A binder for ArdA, an antirestriction protein from Lactobacillales, faces a mixed surface. The site sets aromatic and aliphatic side chains among acidic ones, across strands, a loop and part of a helix. The chemical problem is to cover the greasy parts without stripping water from polar groups and leaving them with no partner.

The target, possibly one domain of the protein: MDDIKVFIANLGKYNEGEIVGAWFTPPINNEELAEKLGLNDQYEEYMVQDYEGTVVFSEYSTIGEINEAAAAVEALKGTEIYPAIKELIGEWYDNVIELAAHKDDIACYHVANMTELAEELADEGWFGDIPPQVENYIDYAKVGRDLEIEGGFVETPHGIYQLLD

The starting design, a 91-residue minibinder: MYEELLEEIIDFAEKIDDPDYDRKEKTDEMIEEQNELFSEVKEFKEENPEEAEDLSERLKVIKEYLTSRNRPNFSRPFFLYFINYLLEKSQ

Folding the sequences together gives this model.
Amino acid sequence: MDDIKVFIANLGKYNEGEIVGAWFTPPINNEELAEKLGLNDQYEEYMVQDYEGTVVFSEYSTIGEINEAAAAVEALKGTEIYPAIKELIGEWYDNVIELAAHKDDIACYHVANMTELAEELADEGWFGDIPPQVENYIDYAKVGRDLEIEGGFVETPHGIYQLLD
Amino acid sequence: MYEELLEEIIDFAEKIDDPDYDRKEKTDEMIEEQNELFSEVKEFKEENPEEAEDLSERLKVIKEYLTSRNRPNFSRPFFLYFINYLLEKSQ
């Protein structure tokens, strides 16, 4: 997963038929932006024209919004959420800032599929005490399908994530 | 008349769309080339007003062609601003 980078250009110069811009790595400060883009009282505005990394930006994104998104990604580094940011945005949250603010509302299970999740949840007591006499007759594939239908789980290449109440 | 110019624009667009092209390392070169192509389109339209609308229509077709297929590593924002730049700022 790549660090956030953005290409930002002088909007006024762009409207005059000239591209004046640079790549930035957040956090971006106003002095650096103005110096590289030639912003001043005559040319006050900028626009995002390209980006790389985990987060999607628009041409209207401000450096404040870019810096906030970068801080949110940094706050997620080292958590089990970090590898799955792209999969979780849009599923439960609109953006990485909201995702980072609710990181404690998400559980991660290191299982490959819903059948294995069902087995792990049973072992953890999710379904209560299971009598030994019936334990070997449980159809965990069917339990997994029921969990999938009920929702609240997201399968990703990095594990299965659950939105907690 | 403008066929050579269109070939230059297409060649440039395909070069910067190439996954092996390092847009960040080559940013200054890429910006310089874009600005040169813009100047050439602008001069052509000023010198050949009868063909200016036809050139704009051809640029629109090129934009649709280059954005119409799933292209791996296509640098959509940067390329789209280049093409829109030519369409909007060379009129």

All structures and binding outcomes here are computed predictions about the interface, untested by experiment. Each mutant is made from the incumbent, the best design so far, and compared with it. The starting design has no reliable placement on ArdA.

## N84D

The first substitution turns an amide in the binder's helix 4 into a similarly sized acid. Without a settled pose, N84 has no contacts to assign.

Predicted binding is essentially unchanged. The mutant also lacks a reliable pose, and the starting design stays.

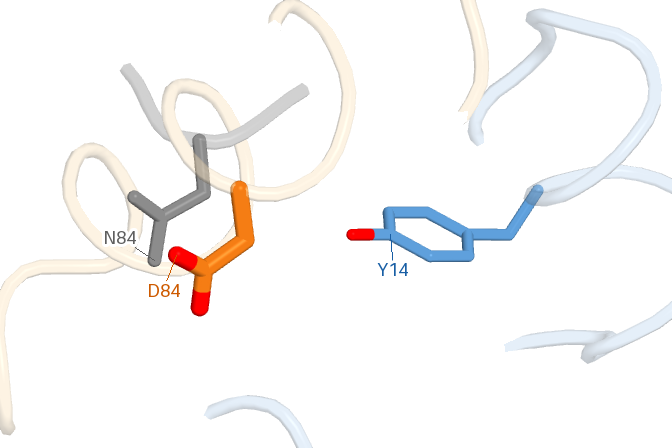
N84D beside ArdA's Y14, with the old side chain gray, the new one orange and target residues blue. Here and below, any dashes link polar atoms that lie close in one sampled model; the text follows the consensus of the predictions, so the two can differ.

## Q34I and F78Y

Q34I makes a helix 2 position hydrophobic, while F78Y adds a hydroxyl to a ring in helix 4. Neither original residue has a known partner.

This mutant is predicted to bind more weakly. Its placement is still uncertain, so contacts cannot say which substitution is responsible.

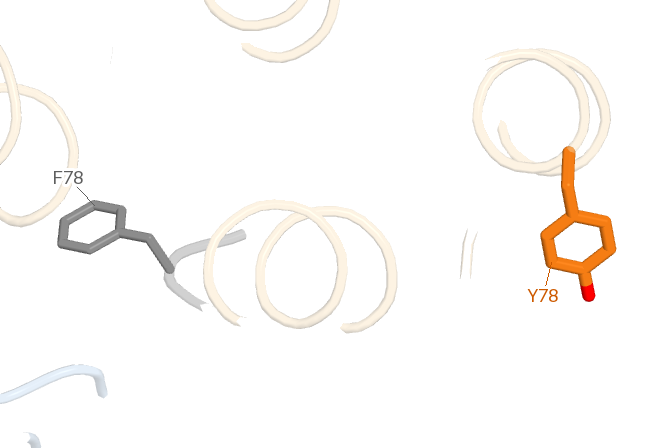
F78Y, with the old binder laid onto the new pose and no target residue close enough to draw.

## F38L and Y81Q

Two aromatic residues without assigned contacts are replaced, F38 in helix 2 by leucine and Y81 in helix 4 by glutamine.

Weaker binding is predicted for the pair. No dependable interface emerges to explain the loss.

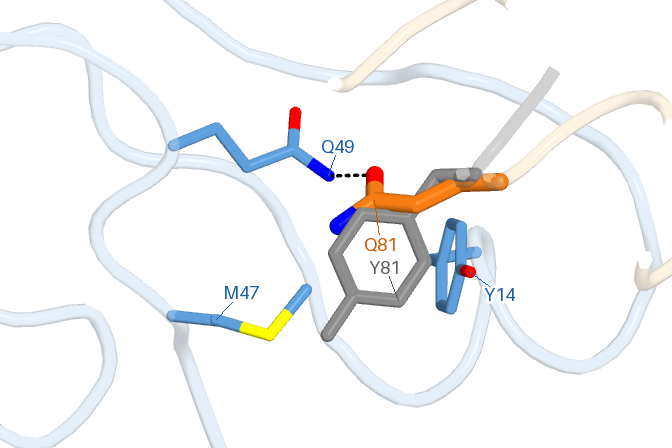
Y81Q near ArdA's Y14, M47 and Q49, with the old binder laid onto the new pose.

## T27M and Y85H

In helix 2, T27 becomes a longer, greasier methionine, and in helix 4, Y85 becomes a smaller histidine. The old residues' partners are again unknown.

The mutant is expected to bind more weakly. It too fails to settle on ArdA, leaving the cause open.

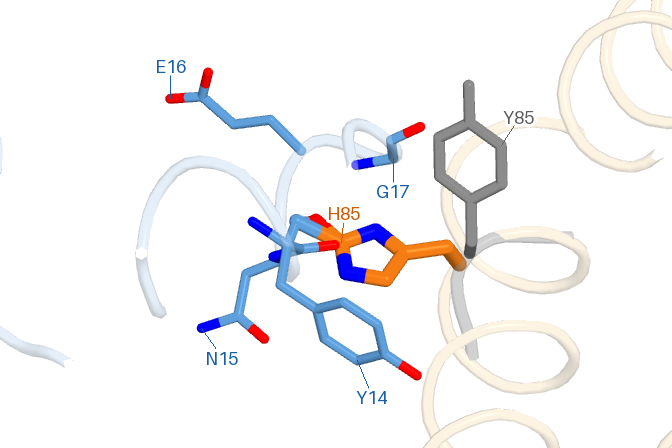
Y85H near ArdA's Y14, N15 and G17, with the old binder laid onto the new pose.

## F78S

Near the start of helix 4, bulky F78, which has no established contacts, gives way to a small, polar serine.

The mutant is predicted to bind far more tightly and becomes the incumbent. It has a defined pose, in which S78 makes a backbone-to-backbone hydrogen bond with ArdA's Q49 and both touches and hydrogen-bonds to ArdA's D50. A small side chain probably lets the backbones approach, while the hydroxyl offers the carboxylate a partner that phenylalanine cannot.

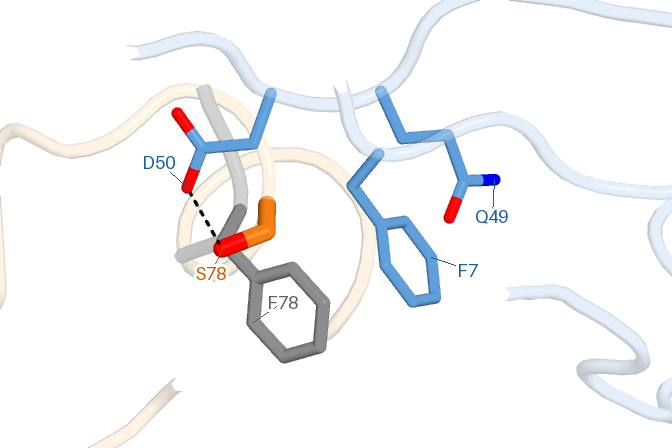
F78S with ArdA's F7, Q49 and D50.

## K24E and Y81L

K24E reverses the charge of a binder loop residue that lies against ArdA's K5 and W23 and forms a salt bridge with its E52. Y81L removes a ring that contacts ArdA's Y14, M47, Q49 and E59. That tyrosine also hydrogen-bonds to E59 and, through its backbone, to Y14.

Predicted binding is far weaker, and the pose becomes unreliable. Glutamate may repel E52, and leucine cannot supply the side-chain bond to E59, but their effects cannot be separated.

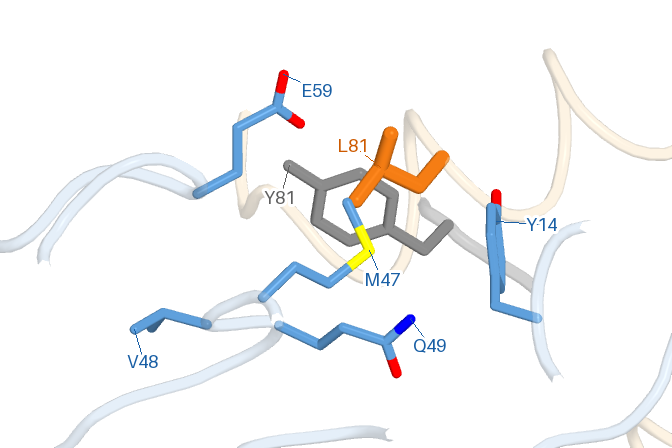
Y81L among ArdA's Y14, M47, Q49 and E59.

## T27Y

The binder's T27 rests against ArdA's W23 and hydrogen-bonds to it. Here it becomes tyrosine.

This mutant is predicted to bind much more weakly, with no trustworthy placement. Aromatic rings often pair well with tryptophan, but this space may only accommodate something compact.

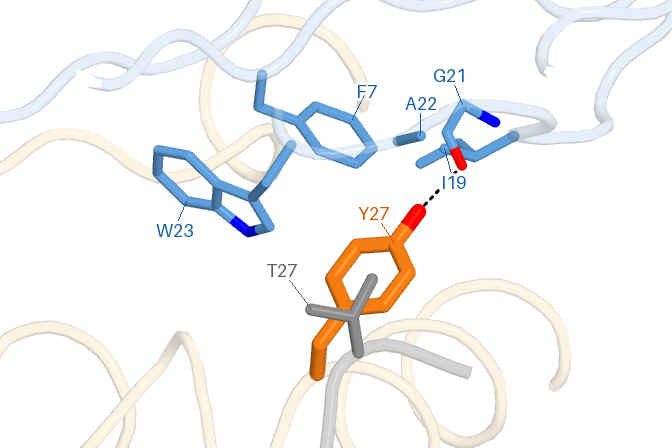
T27Y with ArdA's F7, I19, G21 and W23.

## N84D with S78 in place

N84D returns, now in a binder with a defined pose, where N84 makes no consistent contact with ArdA.

This time the prediction is far weaker binding. D84 only grazes ArdA's Y14. The binder's Y85 gains a hydrogen bond to the target's E18 backbone and its K89 reaches the target's N15, but helix 2 loosens: N35 loses ArdA's E18 and I19, and F38 loses I19. A negative charge so near an acidic surface may shift the binder, a cost that could stay hidden while there is no settled interface.

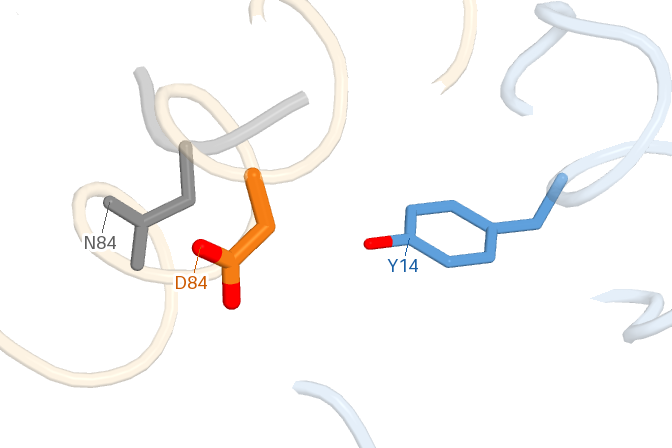
N84D next to ArdA's Y14.

## F38L

The binder's F38 covers G17 and I19 in ArdA's loop. Leucine keeps the position hydrophobic but removes the ring.

The mutant is expected to bind far more weakly and has no clear pose. Greasiness alone seems insufficient, perhaps because a flat ring fits better over the backbone that glycine leaves exposed.

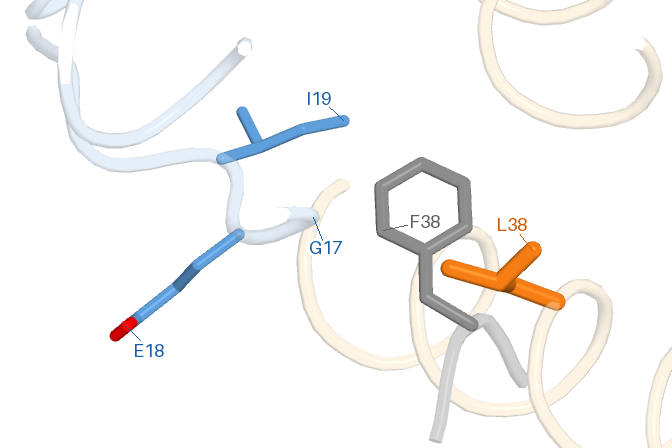
F38L with ArdA's G17, E18 and I19.

## Q34V

One helical turn away, the binder's Q34 leans on ArdA's I19. Valine is shorter and branches close to the backbone.

Modelled binding weakens sharply, and the placement becomes uncertain. Valine may fall short of I19, and it is generally less favorable in a helix than glutamine.

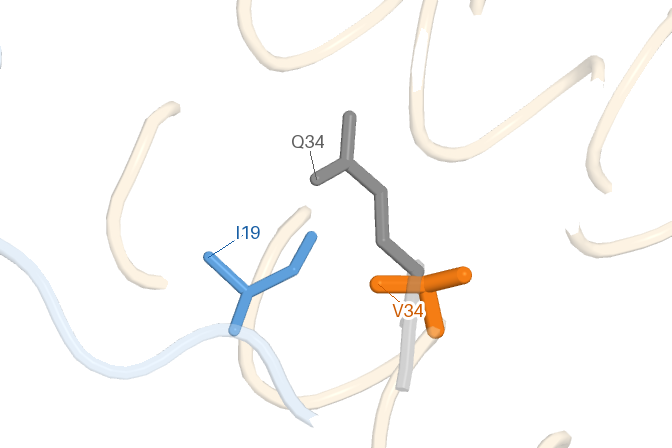
Q34V beside ArdA's I19.

## F38D

The binder's ring over ArdA's G17 and I19 is now exchanged for a short, charged aspartate.

This mutant is predicted to bind more weakly. It adopts a different pose, with D38 touching only G17. Loss of the ring is again a plausible cause, though the contacts do not explain why aspartate costs less than leucine.

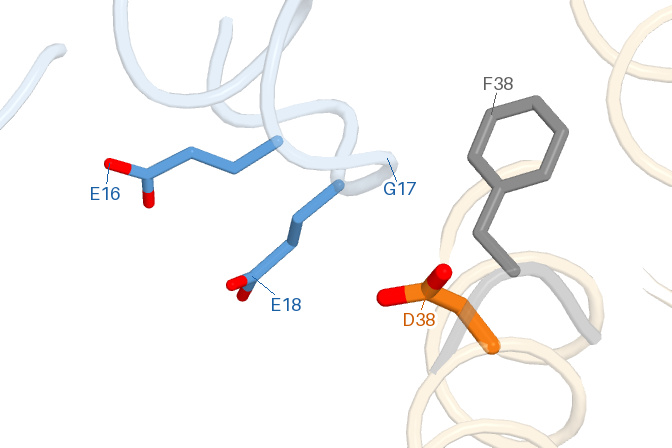
F38D near ArdA's E16, G17 and E18, with the old binder laid onto the new pose.

## S78N and Y81L

S78N enlarges the residue bonded to ArdA's Q49 and D50. Y81L again removes the tyrosine that spans the target's Y14, M47, Q49 and E59.

Together they give far weaker predicted binding and no dependable pose. Asparagine may crowd the close backbone approach. Y81L is also suspect, since both mutants carrying it fare badly, but it has not been tested alone.

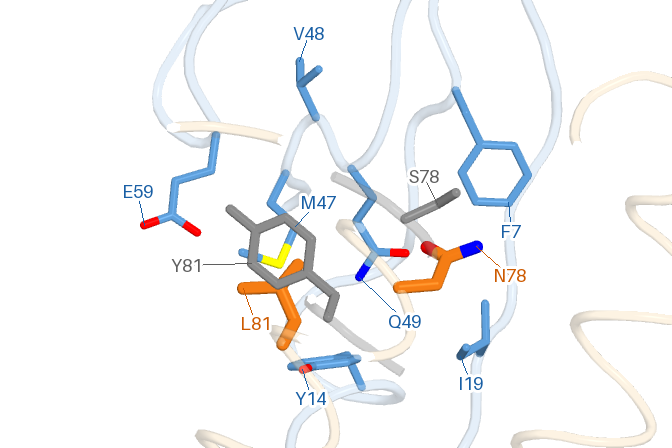
S78N and Y81L with ArdA's F7, Y14, M47, Q49 and E59.

## Y85F

The binder's Y85 sits against ArdA's Y14 and G17 and hydrogen-bonds to the G17 backbone. Phenylalanine removes only the hydroxyl.

The mutant is predicted to bind more tightly and takes over as incumbent, carrying F78S with it. F85 keeps both neighbors and adds ArdA's E18 and I19. Elsewhere, the binder's I31 meets the target's G21, its R76 forms a salt bridge with E52, and its K89 touches Y14. In exchange, the binder's R23 loses a salt bridge to ArdA's D50, and its N35 and F38 lose contact with E18 and I19, respectively. Without the hydroxyl, the ring probably settles against the loop well enough to outweigh the lost hydrogen bond.

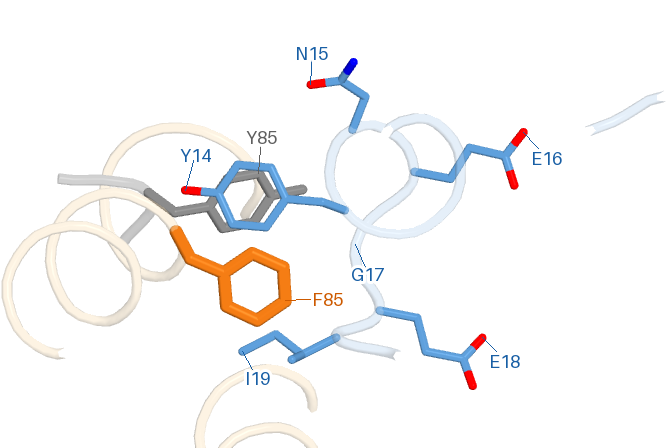
Y85F with ArdA's residues Y14 through I19.

## F38N and F85L

Two binder rings change together. F38, on ArdA's G17, becomes asparagine, and F85, on ArdA's Y14, G17, E18 and I19, becomes leucine.

Much weaker binding is predicted. N38 merely brushes G17, and L85 loses E18 while keeping the rest. The binder's Y81 gains contact with ArdA's Y14, but its I31 leaves G21. Thinner coverage of the target's loop is a likely cause, though neither substitution can be singled out.

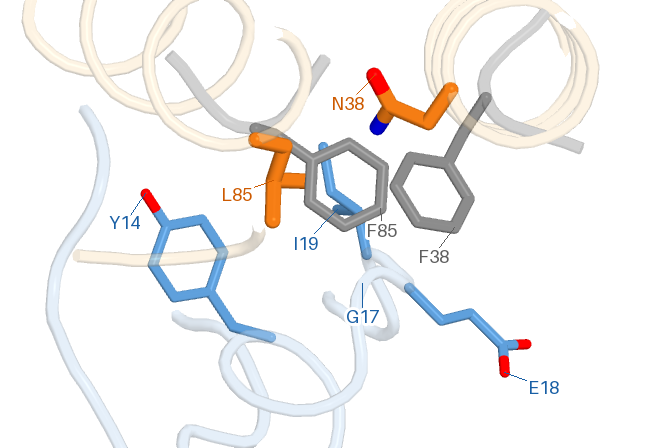
F38N and F85L with ArdA's Y14, G17, E18 and I19.

## I16T and R58E

I16T puts a polar residue in the binder's helix 1, and R58E reverses a charge in helix 3. Neither old residue consistently touches ArdA.

This mutant is predicted to bind more tightly, and both substitutions are kept. The new residues also lack steady target contacts, yet the binder's R23 now meets ArdA's W23, its P77 meets Y51, and its N84 hydrogen-bonds to Y14. The effect seems indirect, perhaps an adjustment of the helices, and the contacts do not reveal which substitution matters.

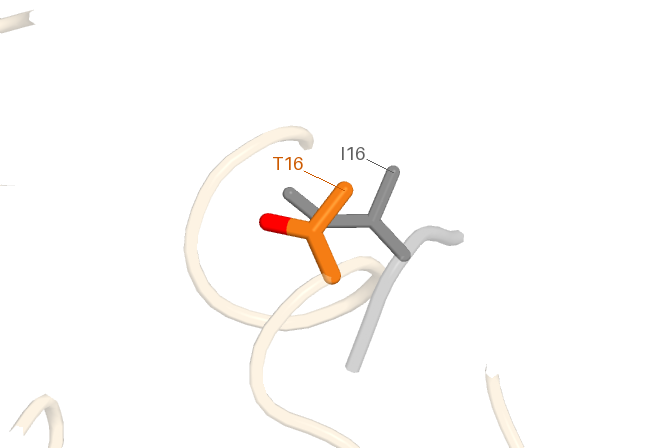
I16T, with no target residue close enough to draw.

## What ArdA wants from a binder

The best design carries I16T, R58E, F78S and Y85F. It has a confidently modelled interface and is predicted to bind far more tightly than the start.

Its sequence: MYEELLEEIIDFAEKTDDPDYDRKEKTDEMIEEQNELFSEVKEFKEENPEEAEDLSEELKVIKEYLTSRNRPNFSRPSFLYFINFLLEKSQ

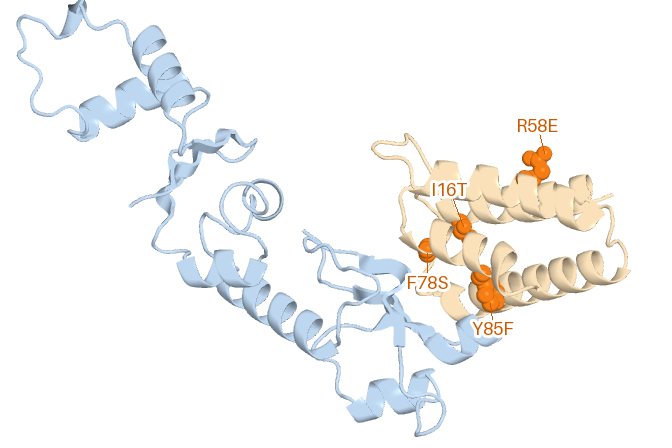
The final complex, with ArdA pale blue, the binder pale orange and side chains that differ from the start as orange spheres.

The predictions favor a small hydrogen-bonding residue at binder position 78, where serine fits against ArdA's Q49 and D50. Over the target's G17 to I19 loop they favor flat rings, with phenylalanine at binder positions 38 and 85. Helix 2 does better with compact T27 against ArdA's W23 and long Q34 against its I19, which the binder's I31 and N35 also contact.

The target's acids find partners in the model: E52 pairs with the binder's K24 and R76, D50 with R76, and E59 with Y81. This suggests keeping the basic residues and the tyrosine, although no single substitution isolates their value.

The predictions argue against bulk at binder positions 27 and 78, valine at 34, loss of the ring at 38 and an acid at 84.